Researcher: The target is a lipocalin-like domain-containing protein from Alphaproteobacteria, or possibly one domain of it: MASPVSGGWHRIETREEFVDAFADKPLVDEGIHFILTADGRISGSVDKQPFSGKWYWSDGYFCRTVCLDGEDLGQDCEIIERRGYQMRYTREKGSGDTSIVEIKLP

The starting antibody Fv has a heavy chain (HC) and a light chain (LC), each numbered sequentially: VH: QVQLVQSGAEVKKPGASVKVSCKASGYTFKSFEINWMRQAPGQGLEWMGWIIALDGTKKYADKFQGRVTFTLDTSISTAYMELSRLRSDDTAVYYCARAIRSNYSFDYWGQGTLVTVSS VL: DVVMTQSPLSLPVTLGQPASISCRSSQSLKKQAGFLSVHWYLQKPGQSPQLLIYKISNRASGVPDRFSGSGSGTDFTLKISRVEAEDVGVYYCMQAAKLPRTFGQGTKLEIK

Predicted starting complex, target first:
């Protein structure tokens, strides 16, 4: 279908590009706050429930394993897109739900 | 004080189109998804798709792909659903609902819009 | 698509007695943890659906504590410890772990 330049989103294809754009920065939305470290760790909260985990980059996807409030949620690999300070991520390699967060500026 | 207020009932002939509006108030419109459902008379709920109010990213259920269009007018905090090539089995109450983005529960629903398709 | 199957479809209950509604998914929802998204809605006569329980077991704002939810994998349950007249309506489970989002067929609860 049409190129998703619609809304000006840029797909992030490499680990280096992902780290440059989003690593070690607070990412926020309503009820969502997390940090993705450059060395592959995840920490934050969703709906006031803490979550943590690990991520790695594979074949153009952000792949992560997380526990939410102590429950293992397993692995997912996601399409990551950038628009300015915003990160859009689409689960299940693009077939799942989409979320949008933005870098919280000081 | 979150509210979703939908446009009024419609009567349509087969082959026509209908456009239902869903005006949101009491919250930051761009921070949530709008999901669309329908309910045929005496039947259960059927999901039609969602649209993210922030940027218009959308997904349609396969059953409606090619016939349904979701749009937004963010200046008036309003979502629209248009269904084309109407058939008699599209007679239903159509609902918009706000979805919480972290868990996809529908915490506020519009009042519903009856669309009747008859010859 | 994930099919959600409710039972019973019709549930006559005496006021003050417990009620239990089952919802079974055609696929396990445990490992597709789109935030463990099985939710329950009540549609009272002539009204829009309203959220009762989100993420399997969390009560929505304003929902009395006689309502509870539980489950995992493929089996999910909504319980009402003591049915009141205001509980009449159709109860729907919904999964939001996978697209498309899908609802159960509904369970009509009525006072006998």
């Amino acid at each position: 279908m049409a190129s998703p330049v619609s809304g000006g989103w840029h797909r992030i294809e490499t680990r280096e590009e992902f780290v440059d754009a989003f690593a070690d920065k607070p990412l926020v939305d309503e009820g969502i706050h997390f940090i993705l470290t450059a060395d592959g760790r995840i920490s934050g909260s969703v709906d006031k429930q803490p979550f943590s985990g690990k991520w790695y980059w594979s074949d153009g996807y952000f792949c992560r394993t997380v526990c939410l409030d102590g429950e293992d949620l397993g692995q997912d690999c996601e399409i990551i897109e950038r628009r300015g300070y915003q990160m859009r991520y689409t689960r299940e390699k693009g077939s799942g739900d989409t979320s949008i967060v933005e870098i919280k500026l000081p | 004080q979150v509210q979703l207020v939908q446009s009024g009932a419609e009567v349509k002939k087969p082959g026509a189109s209908v456009k239902v509006s869903c005006k949101a108030s009491g919250y930051t419109f761009k921070s949530f998804e709008i999901n669309w459902m329908r309910q045929a008379p005496g039947q259960g709920l059927e999901w039609m798709g969602w649209i993210i109010a922030l940027d218009g990213t959308k997904k349609y259920a396969d059953k409606f792909q090619g016939r349904v269009t979701f749009t937004l007018d963010t200046s008036i905090s309003t979502a629209y659903m248009e269904l084309s090539r109407l058939r008699s089995d599209d007679t239903a109450v159509y609902y918009c609902a706000r979805a919480i983005r972290s868990n996809y529960s529908f915490d506020y629903w519009g009042q519903g819009t009856l669309v009747t398709v008859s010859s | 698509d994930v099919v959600m199957t409710q039972s019973p479809l019709s549930l006559p209950v005496t006021l003050g007695q417990p009620a239990s509604i089952s919802c079974r998914s055609s696929q396990s929802l445990k490992k597709q943890a789109g935030f463990l998204s099985v939710h329950w809605y009540l549609q009272k006569p002539g009204q829009s659906p309203q959220l009762l329980i989100y993420k399997i077991s969390n009560r929505a704002s304003g929902v009395p504590d006689r309502f509870s939810g539980s489950g995992s994998g493929t089996d999910f349950t909504l319980k009402i410890s003591r049915v009141e007249a205001e509980d009449v309506g159709v109860y729907y489970c919904m999964q939001a772990a996978k697209l498309p989002r899908t609802f159960g067929q509904g369970t009509k609860l009525e006072i006998k």

Modeller: The structures and outcomes we discuss are a model's predictions, plausible but not checked by experiment.

Researcher: The first step pairs HC R101A, in CDR-H3, with LC F35Y, in CDR-L1. What happens?

Modeller: It underperforms the starting design by a wide margin in silico. HC Arg101 forms a salt bridge with target Asp29, which alanine cannot do, while LC Phe35 only grazes target Leu68. The variant cannot be placed reliably on the target. Losing the charge is a plausible cause, but the added tyrosine hydroxyl could also contribute.

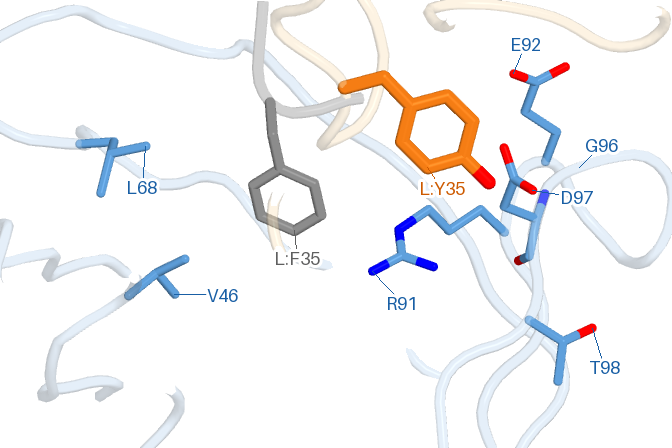
LC F35Y laid onto the earlier pose, with the old side chain gray, the new one orange, and target residues including Val46 and Leu68 blue. These views use one predicted model apiece and draw its polar contacts as dashes; the text follows the consensus of the predictions, so the two can differ.

Researcher: What about LC A33E alone, in CDR-L1?

Modeller: This also greatly underperforms in silico. The small alanine rests against target Leu73, and a longer, charged glutamate may fit poorly there in this design. Without a dependable pose for the variant, that remains a guess.

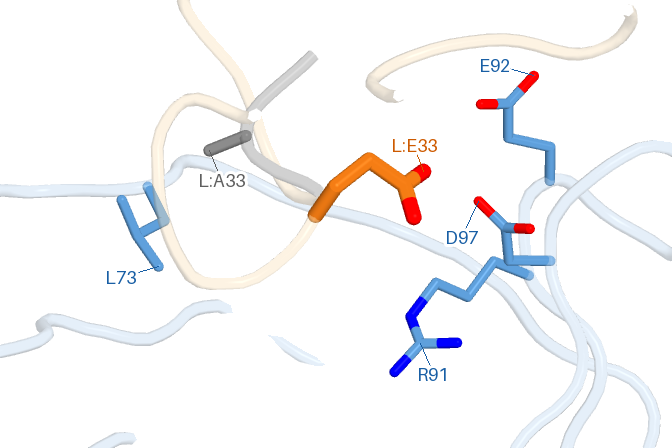
LC A33E with target Leu73, Arg91, Glu92 and Asp97.

Researcher: And HC D55W, in CDR-H2, together with LC L99H, in CDR-L3?

Modeller: In silico, the pair heavily underperforms the starting design. HC Asp55 hydrogen-bonds to target Trp9 and pairs with target Arg88, while LC Leu99 lies against target Gly96 and Asp97. Tryptophan trades charge for bulk, and histidine puts a polar ring at a packing site. No convincing pose emerges, and either change could be responsible.

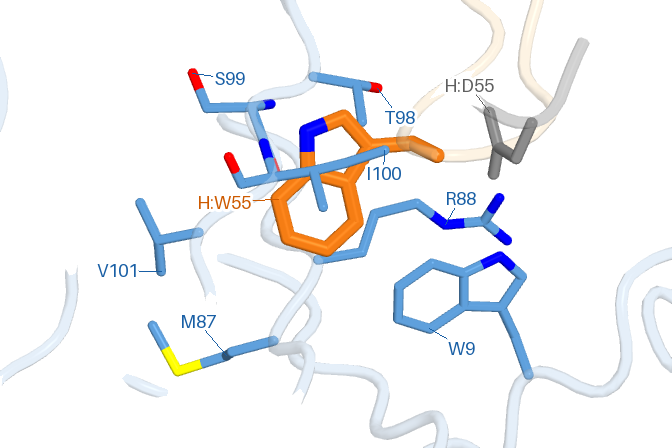
HC D55W laid onto the earlier pose, with target Trp9, Arg88 and Ile100.

Researcher: The next step combines HC S102V and N103H, in CDR-H3, with LC K31H and A33E, in CDR-L1. How does it fare?

Modeller: It outperforms the starting design in silico and becomes the best design so far. HC Ser102 and Asn103 both hydrogen-bond to target Asp47 beforehand. Afterwards, HC Val102 packs against target Ile32 and Asp47, and HC His103 only brushes the aspartate. LC His31, like the lysine it replaces, hardly reaches target Leu73.

LC Glu33 leaves that leucine to lie against target Phe51 and form salt bridges with target Arg64 and Arg91, despite the like charge of target Glu78 nearby. HC Trp50 and Thr57 also gain packing with target Thr98, as does LC Phe35 with target Asp47. An acid suits those arginines, but LC A33E underperforms alone, so the gain appears to depend on the accompanying changes.

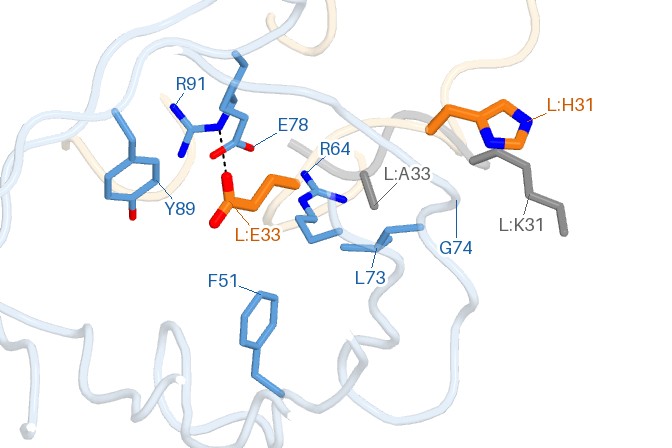
LC A33E and K31H, with the old binder laid onto the new pose, beside target Phe51, Arg64, Leu73 and Arg91.

Researcher: Carrying those changes forward, what does HC Y104K in CDR-H3 do?

Modeller: It underperforms in silico. The tyrosine ring lies against target Asp97, whereas lysine merely skims target Asp97, Thr98 and Ser99, forming no salt bridge. HC Thr57 gains packing with target Arg88, but HC Ile52 loses it with target Thr98, and LC Phe35 with target Asp47. The ring's broad surface seems more useful here than a positive charge.

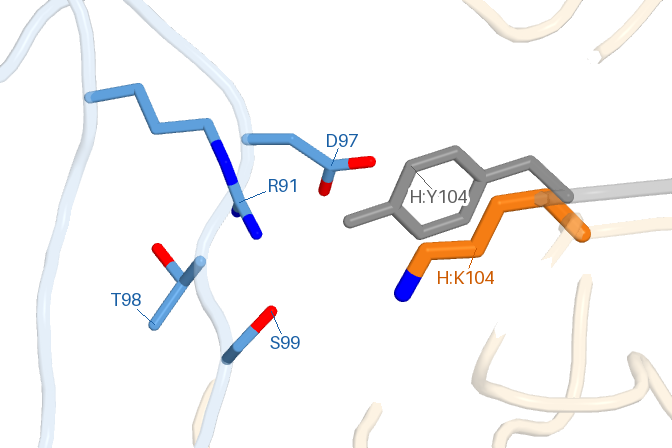
HC Y104K with target Asp97, Thr98 and Ser99.

Researcher: How about LC Q32N, in CDR-L1, with LC R101L, in CDR-L3?

Modeller: That step far underperforms the best design so far in silico. LC Gln32 has only glancing contacts, but LC Arg101 forms a salt bridge with target Asp97 that leucine cannot replace. This makes the arginine the likelier loss, though the changes come together and the variant's pose is uncertain.

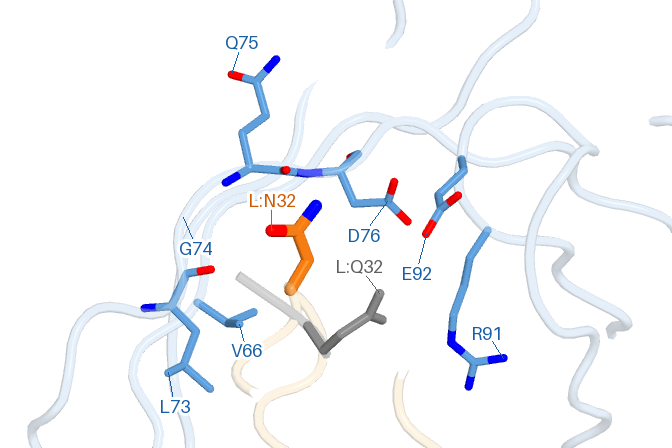
LC Q32N with target Leu73, Arg91 and Glu92.

Researcher: What comes of LC K98L, also in CDR-L3?

Modeller: The variant underperforms in silico. Both lysine and leucine make only marginal contact with target Glu92, while LC Phe35 loses its packing against target Val46 and Asp47. A positive charge near that glutamate may help, but the local contacts do not clearly explain the result.

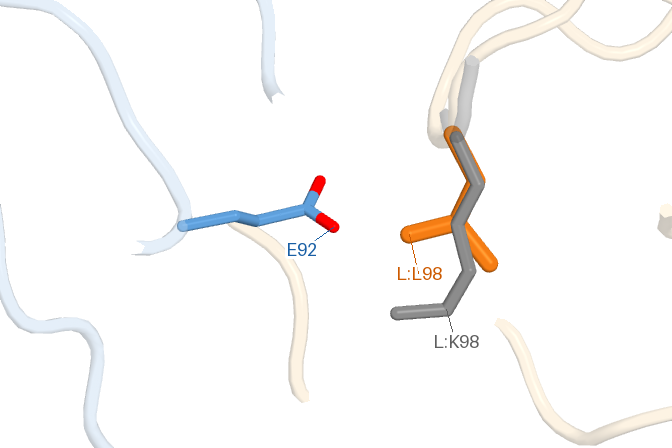
LC K98L with target Glu92.

Researcher: Suppose HC V102S and H103N restore the original residues, alongside HC K30T in CDR-H1 and LC E33N?

Modeller: Together they underperform in silico. HC position 30 has no lasting target contact either way. HC Ser102 still meets target Ile32, and HC Asn103 regains its hydrogen bond to target Asp47, but that aspartate loses packing from HC position 102 and LC Phe35. LC Asn33 offers a hydrogen bond to target Arg91 in place of the glutamate's salt bridges. A neutral amide probably suits this basic patch less well, although the step does not isolate it.

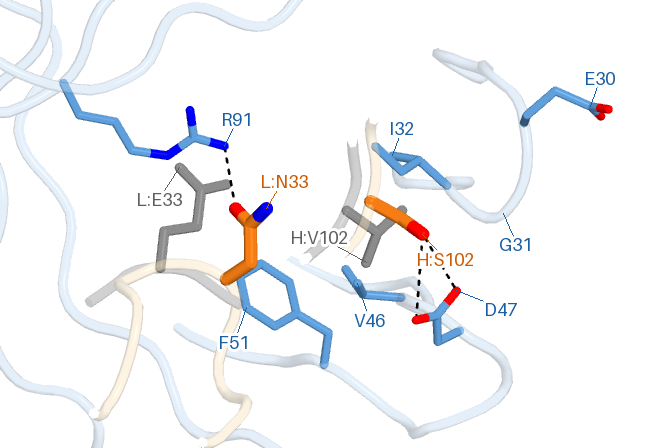
LC E33N and HC V102S with target Ile32, Asp47, Phe51 and Arg91.

Researcher: What about HC F32Y, in CDR-H1, with HC R101K?

Modeller: This pair outperforms the best design so far in silico, and both changes are kept. HC Lys101 preserves the salt bridge to target Asp29 and adds packing against it. Neither ring at HC position 32 holds a steady target contact. Meanwhile, HC Ile52 loses its packing with target Ile100, and LC Glu33 its bridge to target Arg64. Lysine may fit the aspartate more snugly, but neither change can take sole credit.

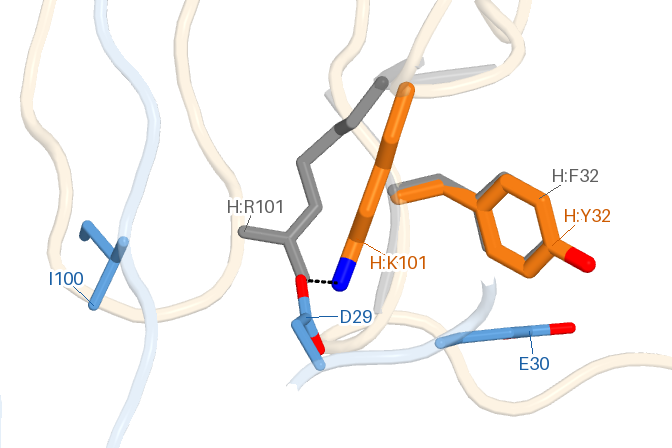
HC R101K and F32Y with target Asp29, Glu30 and Ile100.

Researcher: And HC I100T, in CDR-H3?

Modeller: It strongly outperforms in silico, giving a new best design so far. Neither isoleucine nor threonine makes sustained contact with the target, so the effect looks indirect. HC Tyr32 now packs against target Glu30 and hydrogen-bonds to it, and LC Glu33 recovers its bridge to target Arg64. The smaller, more polar threonine may let the surrounding loops settle differently.

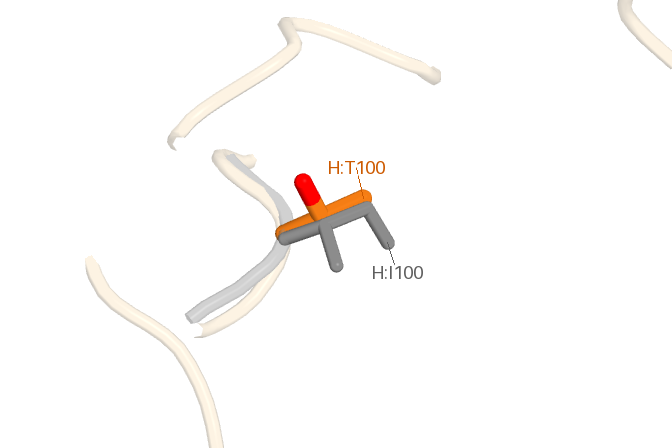
HC I100T, with no target residue close enough to be drawn.

Researcher: From that design, what does LC R101L do by itself?

Modeller: In silico it underperforms severely. Leucine removes the charge that pairs with target Asp97, and no reliable pose is found. This change is therefore damaging even without LC Q32N, which points to the salt bridge as an anchor.

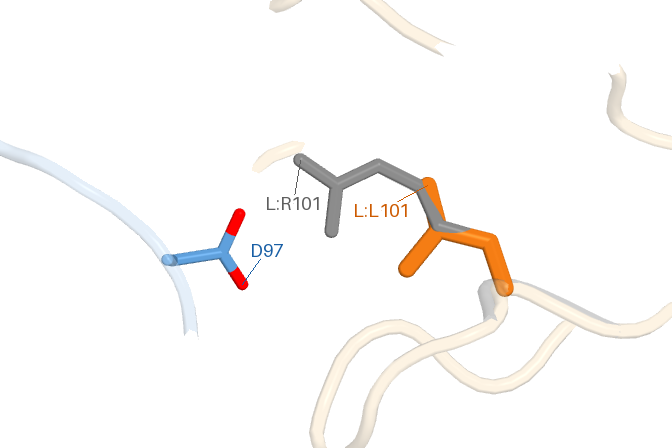
LC R101L laid onto the earlier pose, with target Asp97.

Researcher: How do HC Y104R and LC E33D fare together?

Modeller: They underperform by a large margin in silico. HC Arg104 keeps the tyrosine's packing with target Asp97, adds a salt bridge to it, and hydrogen-bonds to target Ser99 and the backbone of target Thr98. However, it also sits near the like charge of target Arg91. The shorter LC Asp33 holds that arginine but loses target Arg64 and Leu73.

Although LC Gln32 gains a backbone hydrogen bond with target Arg64, HC Trp50 loses its hydrogen bond to target Asp97 and its packing with target Thr98, and HC Tyr32 stops packing against target Glu30. New polar contacts apparently cannot offset the disruption, whichever change causes it.

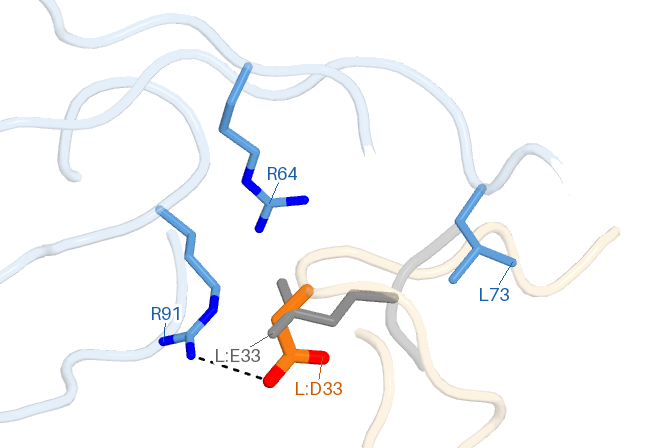
LC E33D with target Arg64, Leu73 and Arg91.

Researcher: What happens with LC L99G?

Modeller: Glycine greatly underperforms leucine in silico. With no side chain, it gives up the packing against target Gly96 and Asp97 and scarcely reaches target Glu92. The salt bridge that LC Lys98 makes with that glutamate in the best design so far also goes, as does HC Trp50's packing with target Thr98. HC Glu33 is no longer near the like charge of target Asp97, but any relief seems insufficient.

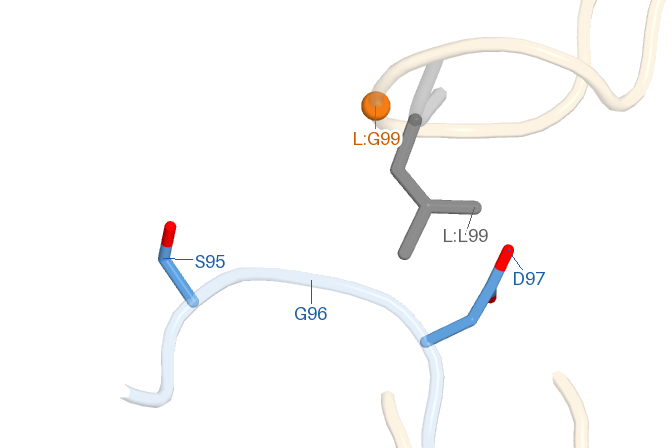
LC L99G with target Ser95, Gly96 and Asp97.

Researcher: And LC L99M at the same position?

Modeller: It underperforms in silico, though less than glycine. Methionine still covers target Gly96 and Asp97, but HC Trp50 loses its hydrogen bond to target Asp97 and its packing with target Thr98, and LC Lys98 loses its salt bridge. Leucine's branched shape may support neighbouring contacts better than a flexible chain does.

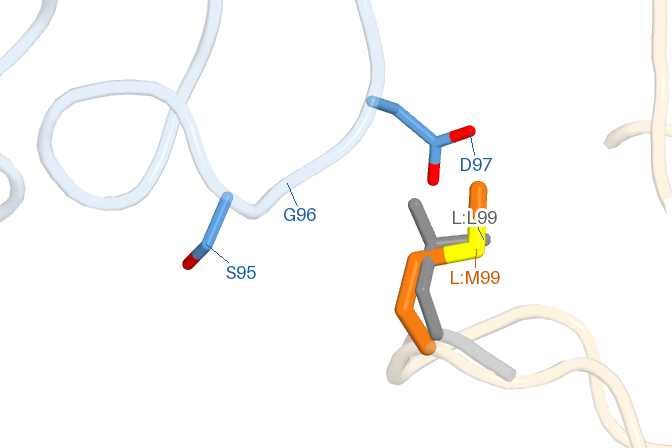
LC L99M with target Ser95, Gly96 and Asp97.

Researcher: What does LC Q32R do?

Modeller: The change underperforms sharply in silico. Glutamine only brushes target Asp72 and Leu73, while arginine forms a salt bridge with target Glu92. Elsewhere, HC Lys59 loses its hydrogen bond to the backbone of target Ser95. The new pairing may shift how that target loop is held, but the contacts hardly explain so large a drop.

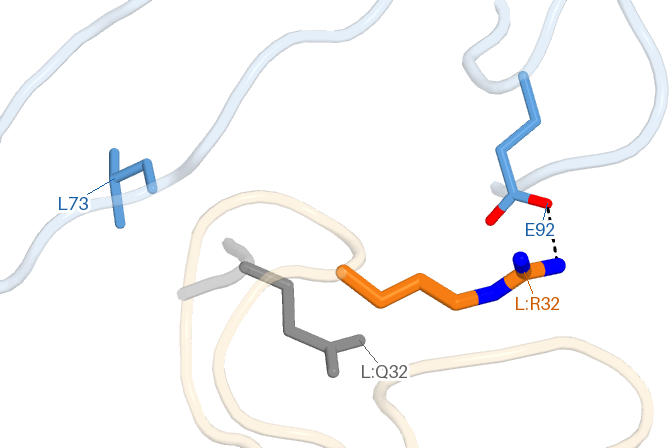
LC Q32R with target Leu73 and Glu92.

Researcher: How about LC R101N?

Modeller: Asparagine far underperforms arginine in silico. It is polar, but short and uncharged, so it cannot reproduce the salt bridge to target Asp97. As with leucine, the pose is unresolved, suggesting that this position needs charge, reach or both.

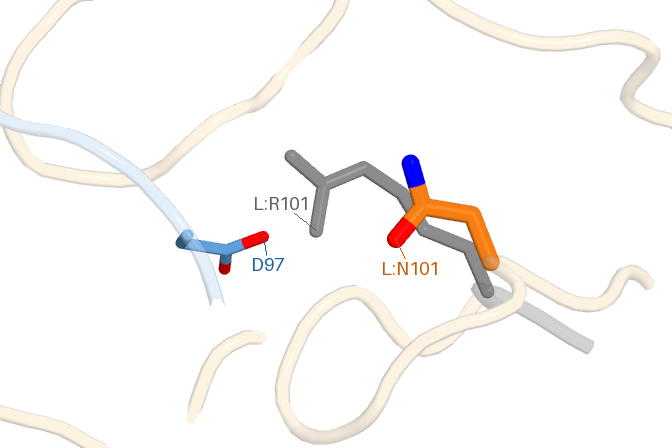
LC R101N with target Asp97.

Researcher: Which design is best overall?

Modeller: The one reached with HC I100T, which far outperforms the starting design in silico and has a confidently predicted interface. It carries HC F32Y, I100T, R101K, S102V and N103H, plus LC K31H and A33E: VH: QVQLVQSGAEVKKPGASVKVSCKASGYTFKSYEINWMRQAPGQGLEWMGWIIALDGTKKYADKFQGRVTFTLDTSISTAYMELSRLRSDDTAVYYCARATKVHYSFDYWGQGTLVTVSS VL: DVVMTQSPLSLPVTLGQPASISCRSSQSLKHQEGFLSVHWYLQKPGQSPQLLIYKISNRASGVPDRFSGSGSGTDFTLKISRVEAEDVGVYYCMQAAKLPRTFGQGTKLEIK

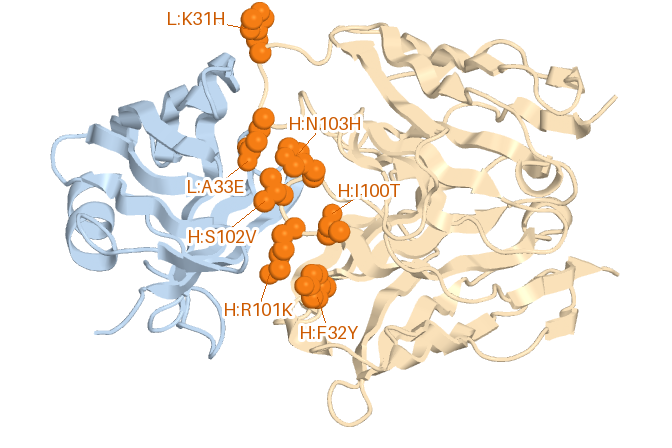
The whole final complex, with the target pale blue, the binder pale orange, and side chains that differ from the start as orange spheres.

Researcher: So what does this target want from a binder?

Modeller: The predictions favor surrounding target Asp97 with a long positive side chain at LC Arg101, branched hydrophobic packing at LC Leu99, an aromatic ring at HC Tyr104 and a hydrogen bond from HC Trp50. Further out, they favor matched charges. HC Lys101 meets target Asp29, LC Lys98 meets target Glu92, and LC Lys55, never varied, meets target Asp47. Among the binder's acids, HC Asp55 pairs with target Arg88, and LC Glu33 spans target Arg64 and Arg91, though it is favored only alongside other changes.

The preferred design also sets hydrophobic HC Val102 against target Ile32 and Val46, and has a small polar residue, HC Thr100, that may help HC Tyr32 reach target Glu30. The predictions argue against neutralizing LC Arg101, removing or reshaping the LC Leu99 side chain, and adding positive charge at HC position 104 or LC position 32 simply because a target acid is near. A new salt bridge has to be weighed against the contacts lost around it.